Biochemist: The target is a CsbD-like domain-containing protein from Alphaproteobacteria, possibly just one domain of it: MNALDDLKADLVKLRGEAEVQVHLATMEAKQEWGNIEAKWNRFVAEAGLHKSGEEIGTALQNLGNELRDAYRRLKKAL

The starting binder is a nanobody, numbered sequentially along its chain: QVQLVESGGGVVQTGDSLMLSCTVSGHIFILLDLGWFRQTPRKQREFVAAINSAGTLTIYGNSVKGRFTVSRDNAKNMVYLRMNSLKPEDTAVYFCAVIQGGIAKASDESYVAYWGQGTQVTVSS

Computed backbone of the complex, before any changes:
Amino acid sequence: MNALDDLKADLVKLRGEAEVQVHLATMEAKQEWGNIEAKWNRFVAEAGLHKSGEEIGTALQNLGNELRDAYRRLKKAL
Amino acid sequence: QVQLVESGGGVVQTGDSLMLSCTVSGHIFILLDLGWFRQTPRKQREFVAAINSAGTLTIYGNSVKGRFTVSRDNAKNMVYLRMNSLKPEDTAVYFCAVIQGGIAKASDESYVAYWGQGTQVTVSS
């Protein structure tokens, strides 16, 4: 399994967990979720441009790491 | 580019069950929030169901809640709509859709990024 496949699976899991918690949460958490979802949409778009078999680029890896941190911080605050 | 192809439509009788399938191209399938809409000739397109990328949340339109189930199979790049207890009012063209902006926005079709070509479901009395 390549680095991009591992990153996709990890982020889908983290996003899915956070999404359930935000569904049950206050309006402030829902606002923060909107900001994270904008970054998620960027990740999906950039991942869609990635060619099969090529190593993940630094930019896409950094965006994924930012999302990972964001989901973990949101989950911790909830 | 993401392409969506629906299948499984047909003519059935009131009370029957039917399962629609949607095949979604590309390696980013597991990242996508996916949904189903339906259209009759004289009405606005109606939201039917949606499922988030992780499969942890589903939402349904009020007219189908309790009768329809949305699910996904990430290994096959497929999303499904199981329709039970079909009524003549369920007659429509059913569209698979990629939702942009999160599952909470799924009922607003302005957040659909990609549409399938549609599959006809006809429910006879």

Where does it sit?

Structural biologist: On a helical surface. CDR1 covers the target's Lys8, Trp40, Phe43, Val44, Ala47 and Gly48, CDR2 meets its Arg15, Gly16, Glu19 and Val20, and CDR3 lies near its Glu37 and Asn41. Nothing here has been made or tested, so every structure and binding effect is a prediction.

Biochemist: In CDR2, Thr56 hydrogen-bonds to the backbone of target Gly16. Can I order asparagine in place of Thr56 without losing binding?

Structural biologist: Yes, predicted binding holds steady. Asparagine keeps the bond and also rests against Gly16, so either small polar side chain seems adequate. The baseline, our best design so far, stays the same.

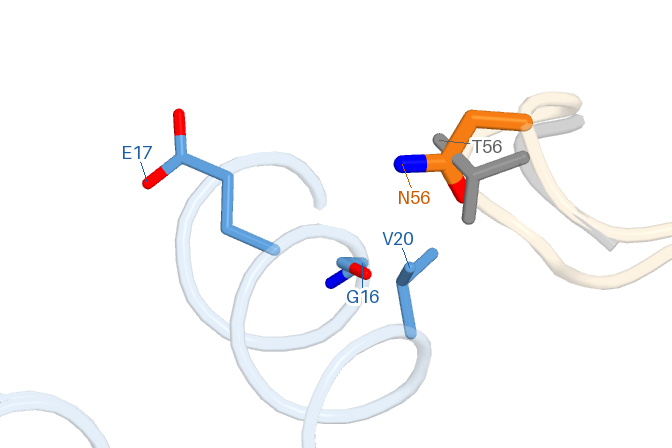
Asparagine in place of Thr56 near target Gly16, Glu17 and Val20, with the old side chain gray, the new one orange and target residues blue. Dashes in these pictures mark polar contacts in a single prediction; the discussion ignores those that don't recur across predictions.

Biochemist: Gly101 in CDR3 only grazes target Glu37 and Asn41. Would tryptophan in place of Gly101 be worth keeping?

Structural biologist: Yes, modelled binding improves, and this becomes the baseline. The ring lies against target Glu37 and Ala38, probably covering helix surface that glycine leaves bare. The binder's Gly102 gains a backbone hydrogen bond to Glu37, though its Leu57 loses target Val20.

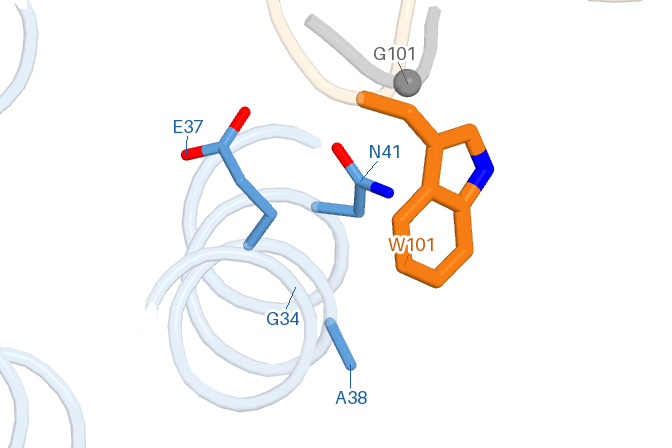
Tryptophan in place of Gly101, with target Gly34, Glu37, Ala38 and Asn41.

Biochemist: Leu57 now touches target Glu19 and His23, and Thr56 still bonds to target Gly16. Does tyrosine in place of Leu57, with asparagine in place of Thr56, make a better or worse binder?

Structural biologist: A better one by prediction, and both changes enter the baseline. Tyrosine meets the same residues, while asparagine keeps the bond and leans on Gly16. CDR1 contacts shift too. Asparagine alone made little difference earlier, so I suspect the tyrosine, whose broad ring and hydroxyl may suit polar neighbours, but it is not tried alone.

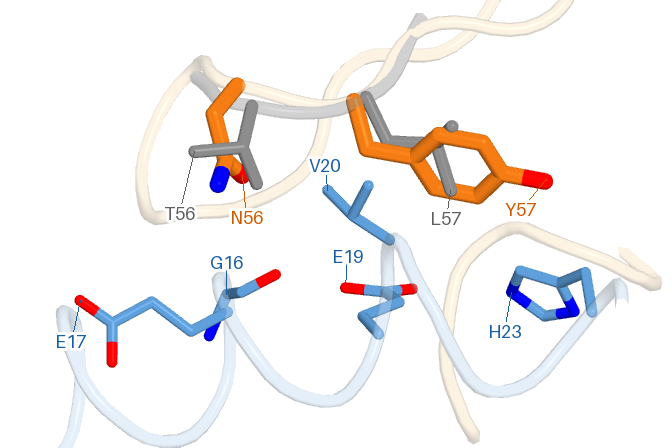
Tyrosine in place of Leu57 and asparagine in place of Thr56, with target Gly16, Glu19, Val20 and His23.

Biochemist: Gly102 sits lightly against target Arg15, Glu19 and Glu37. I claim tyrosine in place of Gly102 beats the baseline. Do you agree?

Structural biologist: I disagree; it is predicted to bind worse. Tyrosine reaches target His23, Trp33 and Glu37, but the binder's Trp101 loses Glu37 and its Ile103 loses a backbone hydrogen bond to Glu19. The added bulk may unseat the loop, so we keep glycine.

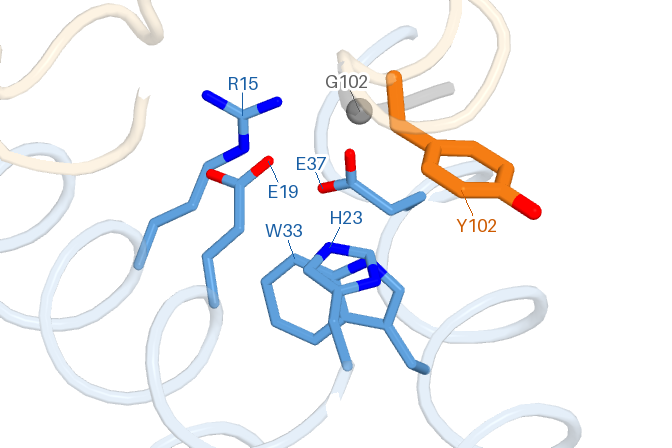
Tyrosine in place of Gly102, with target Arg15, Glu19, His23, Trp33 and Glu37.

Biochemist: Ser53 in CDR2 hydrogen-bonds to target Arg15. With tryptophan in place of Ser53, is the nanobody a weaker or stronger partner?

Structural biologist: Far weaker, the prediction suggests, with no reliable placement on the target. Tryptophan lacks serine's hydroxyl and is probably too large for a spot so close to the helix. Serine stays.

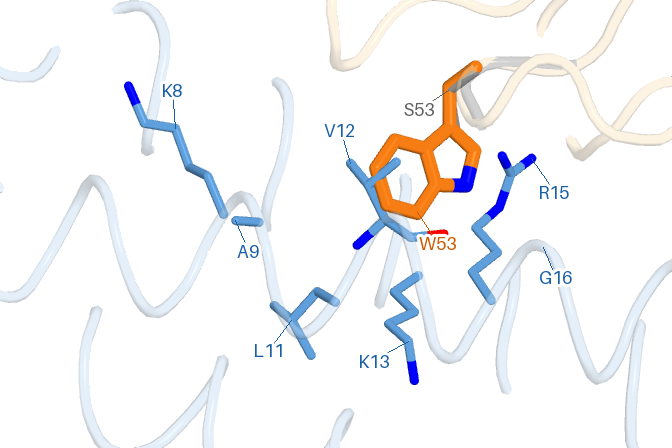
Tryptophan in place of Ser53, laid onto the earlier design's pose, with target Val12, Arg15 and Gly16.

Biochemist: Trp101 rests on target Glu37 and Ala38. Can I safely order arginine in place of Trp101?

Structural biologist: No, binding is expected to drop. Despite its complementary charge, arginine only brushes target Glu37 and Asn41, and the Ala38 contact goes. This patch seems to reward a broad ring more than a positive charge, so tryptophan remains.

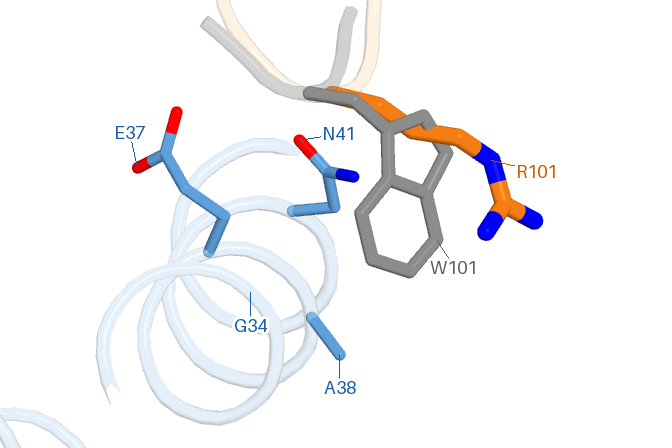
Arginine in place of Trp101, with target Gly34, Glu37, Ala38 and Asn41.

Biochemist: Back to Ser53 and its bond to target Arg15. Is threonine in place of Ser53 worth adopting?

Structural biologist: Not especially; computed binding hardly changes, and the baseline stands. Threonine keeps the bond and touches target Val12, while the binder's Ala54 loses Val12 and its Ile103 loses the bond to target Glu19. There seems to be room for an extra methyl group, but no net benefit.

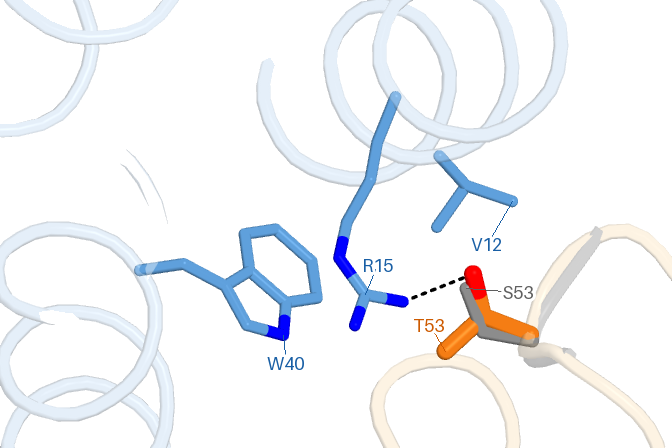
Threonine in place of Ser53, with target Val12, Arg15 and Trp40.

Biochemist: In CDR1, Ile28 contacts target Lys8, Ala47 and Gly48. How would you assess proline in place of Ile28?

Structural biologist: It gives a better binder in the model, and a new baseline. Proline gives up Lys8 but keeps Ala47 and Gly48, while the binder's His27 gains Gly48 and its Leu31 gains target Phe43. Proline restricts the backbone, which may hold the loop in a shape that fits these small target residues.

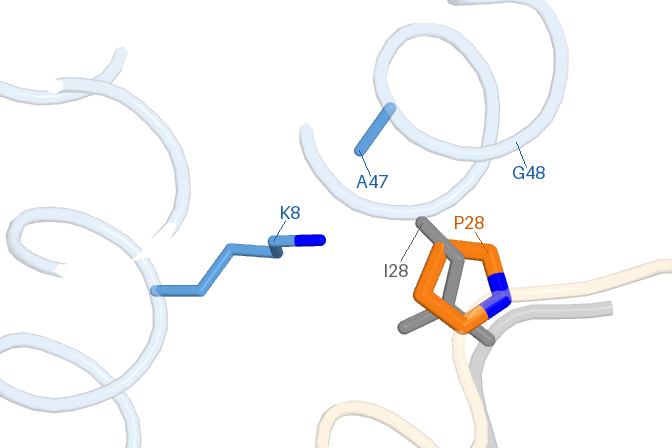
Proline in place of Ile28, with target Lys8, Ala47 and Gly48.

Biochemist: Pro28 covers target Ala47 and Gly48, and Trp101 covers target Glu37 and Ala38. Suppose I claim that isoleucine in place of Pro28, plus phenylalanine in place of Trp101, improves on the baseline.

Structural biologist: I disagree; predicted binding is worse, so neither is kept. Isoleucine touches Lys8 and Ala47 on the target but misses Gly48, and phenylalanine keeps Ala38 while trading Glu37 for Asn41. Undoing the proline could explain the decline, so phenylalanine's own effect is unclear.

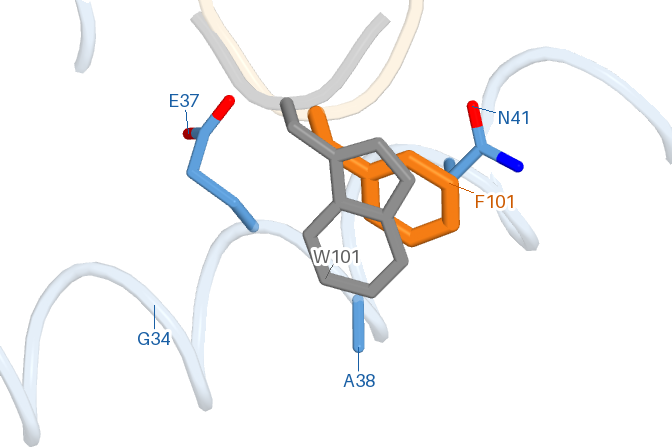
Phenylalanine in place of Trp101, with target Gly34, Glu37, Ala38 and Asn41.

Biochemist: Tyr57 lies against target Glu19 and His23. Is the variant with glycine in place of Tyr57 a weaker or stronger partner?

Structural biologist: Weaker, according to the prediction. Glycine loses those contacts and merely skims target Val20. That suggests the side chain does real work, and we retain it.

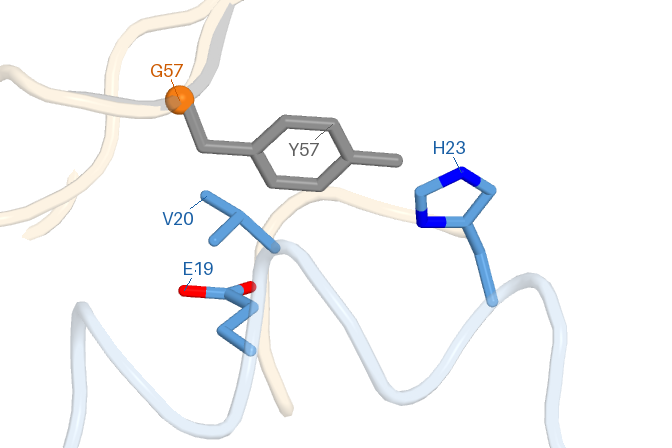
Glycine in place of Tyr57, with target Glu19, Val20 and His23.

Biochemist: Ile30 touches target Lys8, and Asn52 hydrogen-bonds to target Glu19. Can I order methionine in place of Ile30 and leucine in place of Asn52 without losing binding?

Structural biologist: No, predicted binding falls sharply, and both are dropped. Methionine reaches target Lys8 and Ala9. Leucine touches Glu19 but cannot bond to it, and the binder's Ala54 and Asn56 lose their hold on target Val12 and Gly16. A nonpolar group against a carboxylate is a plausible cause, though the two changes cannot be separated.

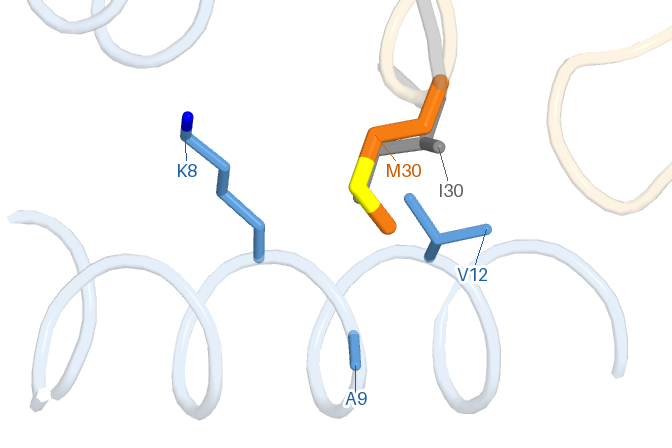
Methionine in place of Ile30, with target Lys8, Ala9 and Val12.

Biochemist: Trp101 still spans target Glu37 and Ala38. If we adopted leucine in place of Trp101, would it be worth keeping?

Structural biologist: No, modelled binding declines. Leucine leaves those residues for target Asn41, touching it and bonding to it through the backbone. Being hydrophobic is apparently not enough here; tryptophan's large, flat face probably matters.

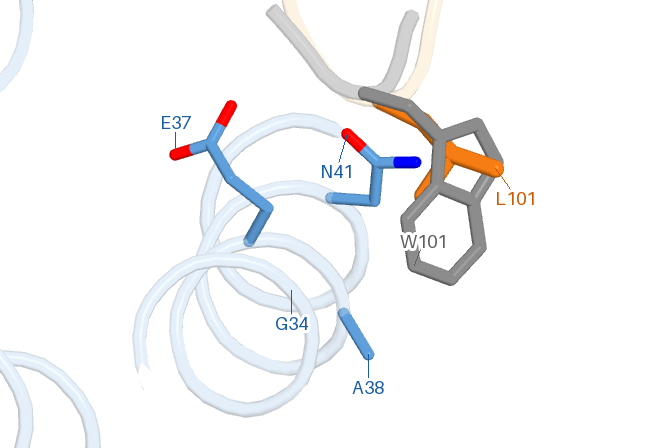
Leucine in place of Trp101, with target Gly34, Glu37, Ala38 and Asn41.

Biochemist: Leu31 in CDR1 nestles among target Lys8, Trp40, Phe43 and Val44. Does arginine in place of Leu31 make the binder better or worse?

Structural biologist: Much worse by prediction, and no convincing bound arrangement emerges. Arginine would push a charge into a largely hydrophobic patch, beside a lysine of like charge, which is probably costly. Leucine stays.

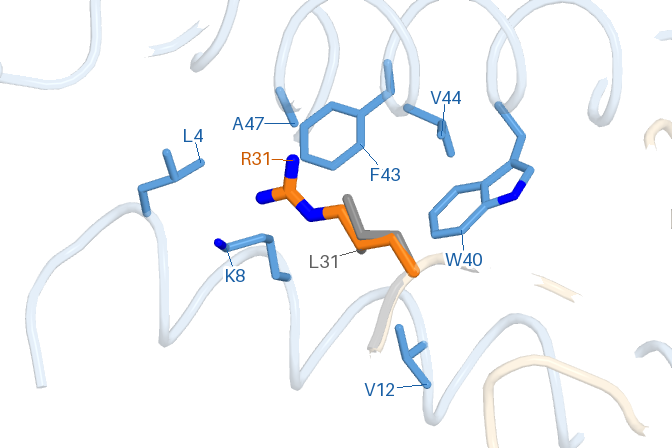
Arginine in place of Leu31, laid onto the earlier design's pose, with target Lys8, Trp40, Phe43 and Val44.

Biochemist: Next door, Ile30 leans on target Lys8. My claim is that threonine in place of Ile30 binds better. Agree or disagree?

Structural biologist: Disagree; the predictions are about equal, so the baseline is unchanged. Threonine makes only faint contact with target Lys8 and Val12, and the binder's His27 loses target Gly48. Isoleucine's contact seems to contribute little.

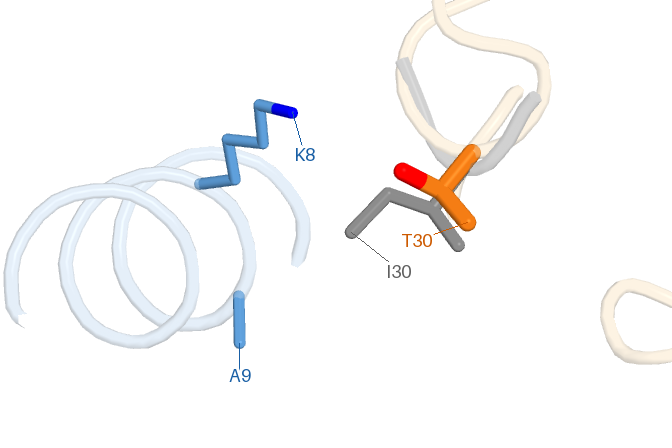
Threonine in place of Ile30, with target Lys8 and Ala9.

Biochemist: Asn56 bonds to the backbone of target Gly16, and Gly102 uses its own backbone to bond to target Glu37. Are valine in place of Asn56 and isoleucine in place of Gly102 weakening or strengthening together?

Structural biologist: Strongly weakening in the model, so neither is carried forward. Valine touches target Gly16 and Val20 without a hydrogen bond. Isoleucine loses the Glu37 bond and scarcely reaches target Glu19, to which the binder's Ile103 also stops bonding. Lost polar contacts and a crowded CDR3 could both contribute.

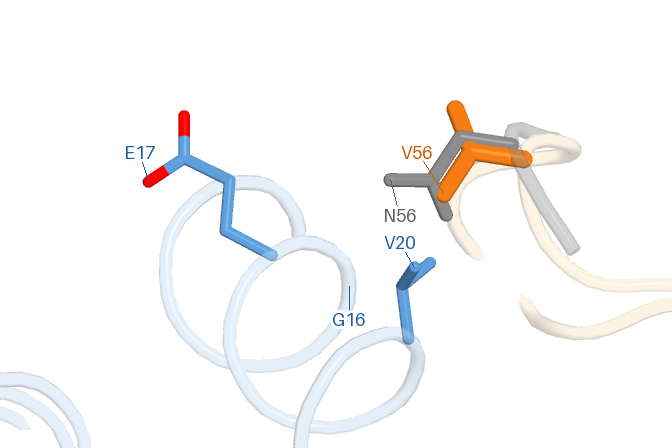
Valine in place of Asn56, with target Gly16, Glu17 and Val20.

Biochemist: Tyr57 covers target Glu19 and His23, while Ala104 in CDR3 only just meets Glu19. Can I order serine in place of Tyr57 with glycine in place of Ala104 and keep binding?

Structural biologist: No, a large drop is predicted, with no dependable docking position, and the baseline stands. Losing the ring probably hurts, as it did with glycine at 57, and glycine at 104 might loosen CDR3. Their shares are unknown.

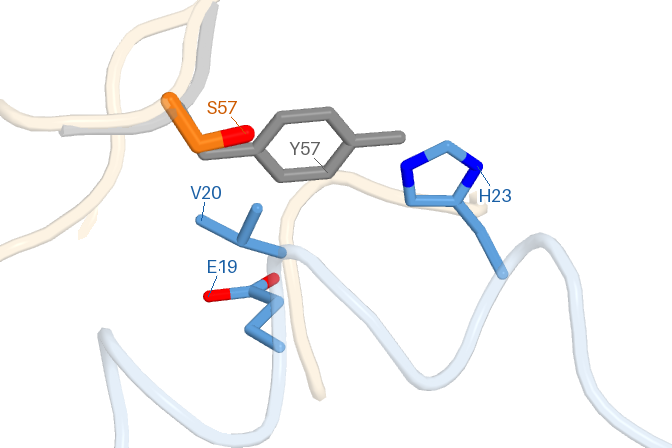
Serine in place of Tyr57, laid onto the earlier design's pose, with target Glu19, Val20 and His23.

Biochemist: Which design comes out best overall?

Structural biologist: The one carrying Pro28, Asn56, Tyr57 and Trp101. It is predicted to bind far better than the start, with a confidently modelled interface: QVQLVESGGGVVQTGDSLMLSCTVSGHPFILLDLGWFRQTPRKQREFVAAINSAGNYTIYGNSVKGRFTVSRDNAKNMVYLRMNSLKPEDTAVYFCAVIQWGIAKASDESYVAYWGQGTQVTVSS

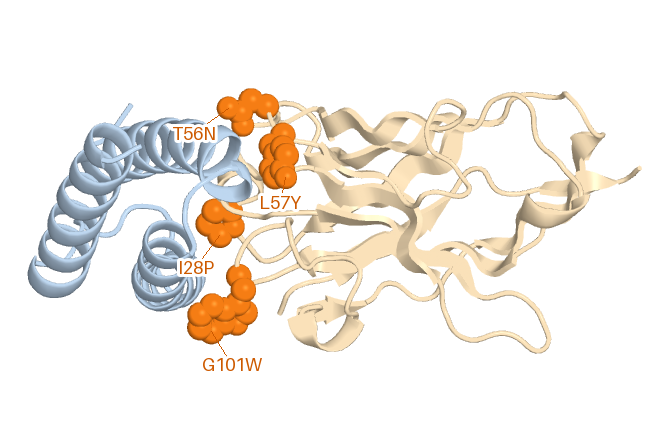
The final complex, with the target pale blue, the binder pale orange and side chains that differ from the start as orange spheres.

Biochemist: So what does this target want from a binder?

Structural biologist: The predictions favor well-placed nonpolar surface: the binder's Leu31 in the patch around target Trp40, Phe43 and Val44, Pro28 over target Ala47 and Gly48, Tyr57 against target Glu19 and His23, and Trp101 across target Glu37 and Ala38.

They also favor small polar side chains, with serine or threonine at binder position 53 for target Arg15, and asparagine or threonine at 56 for the backbone of target Gly16. The binder's Asn52 bonds to target Glu19 and its Asp33 forms a salt bridge with Arg15, though neither is varied alone. Position 30 tolerates threonine.

On the same computed evidence, avoid arginine at binder position 31, bulk at 53 or 102, stripping the side chain from 57, and trading Trp101 for arginine or leucine.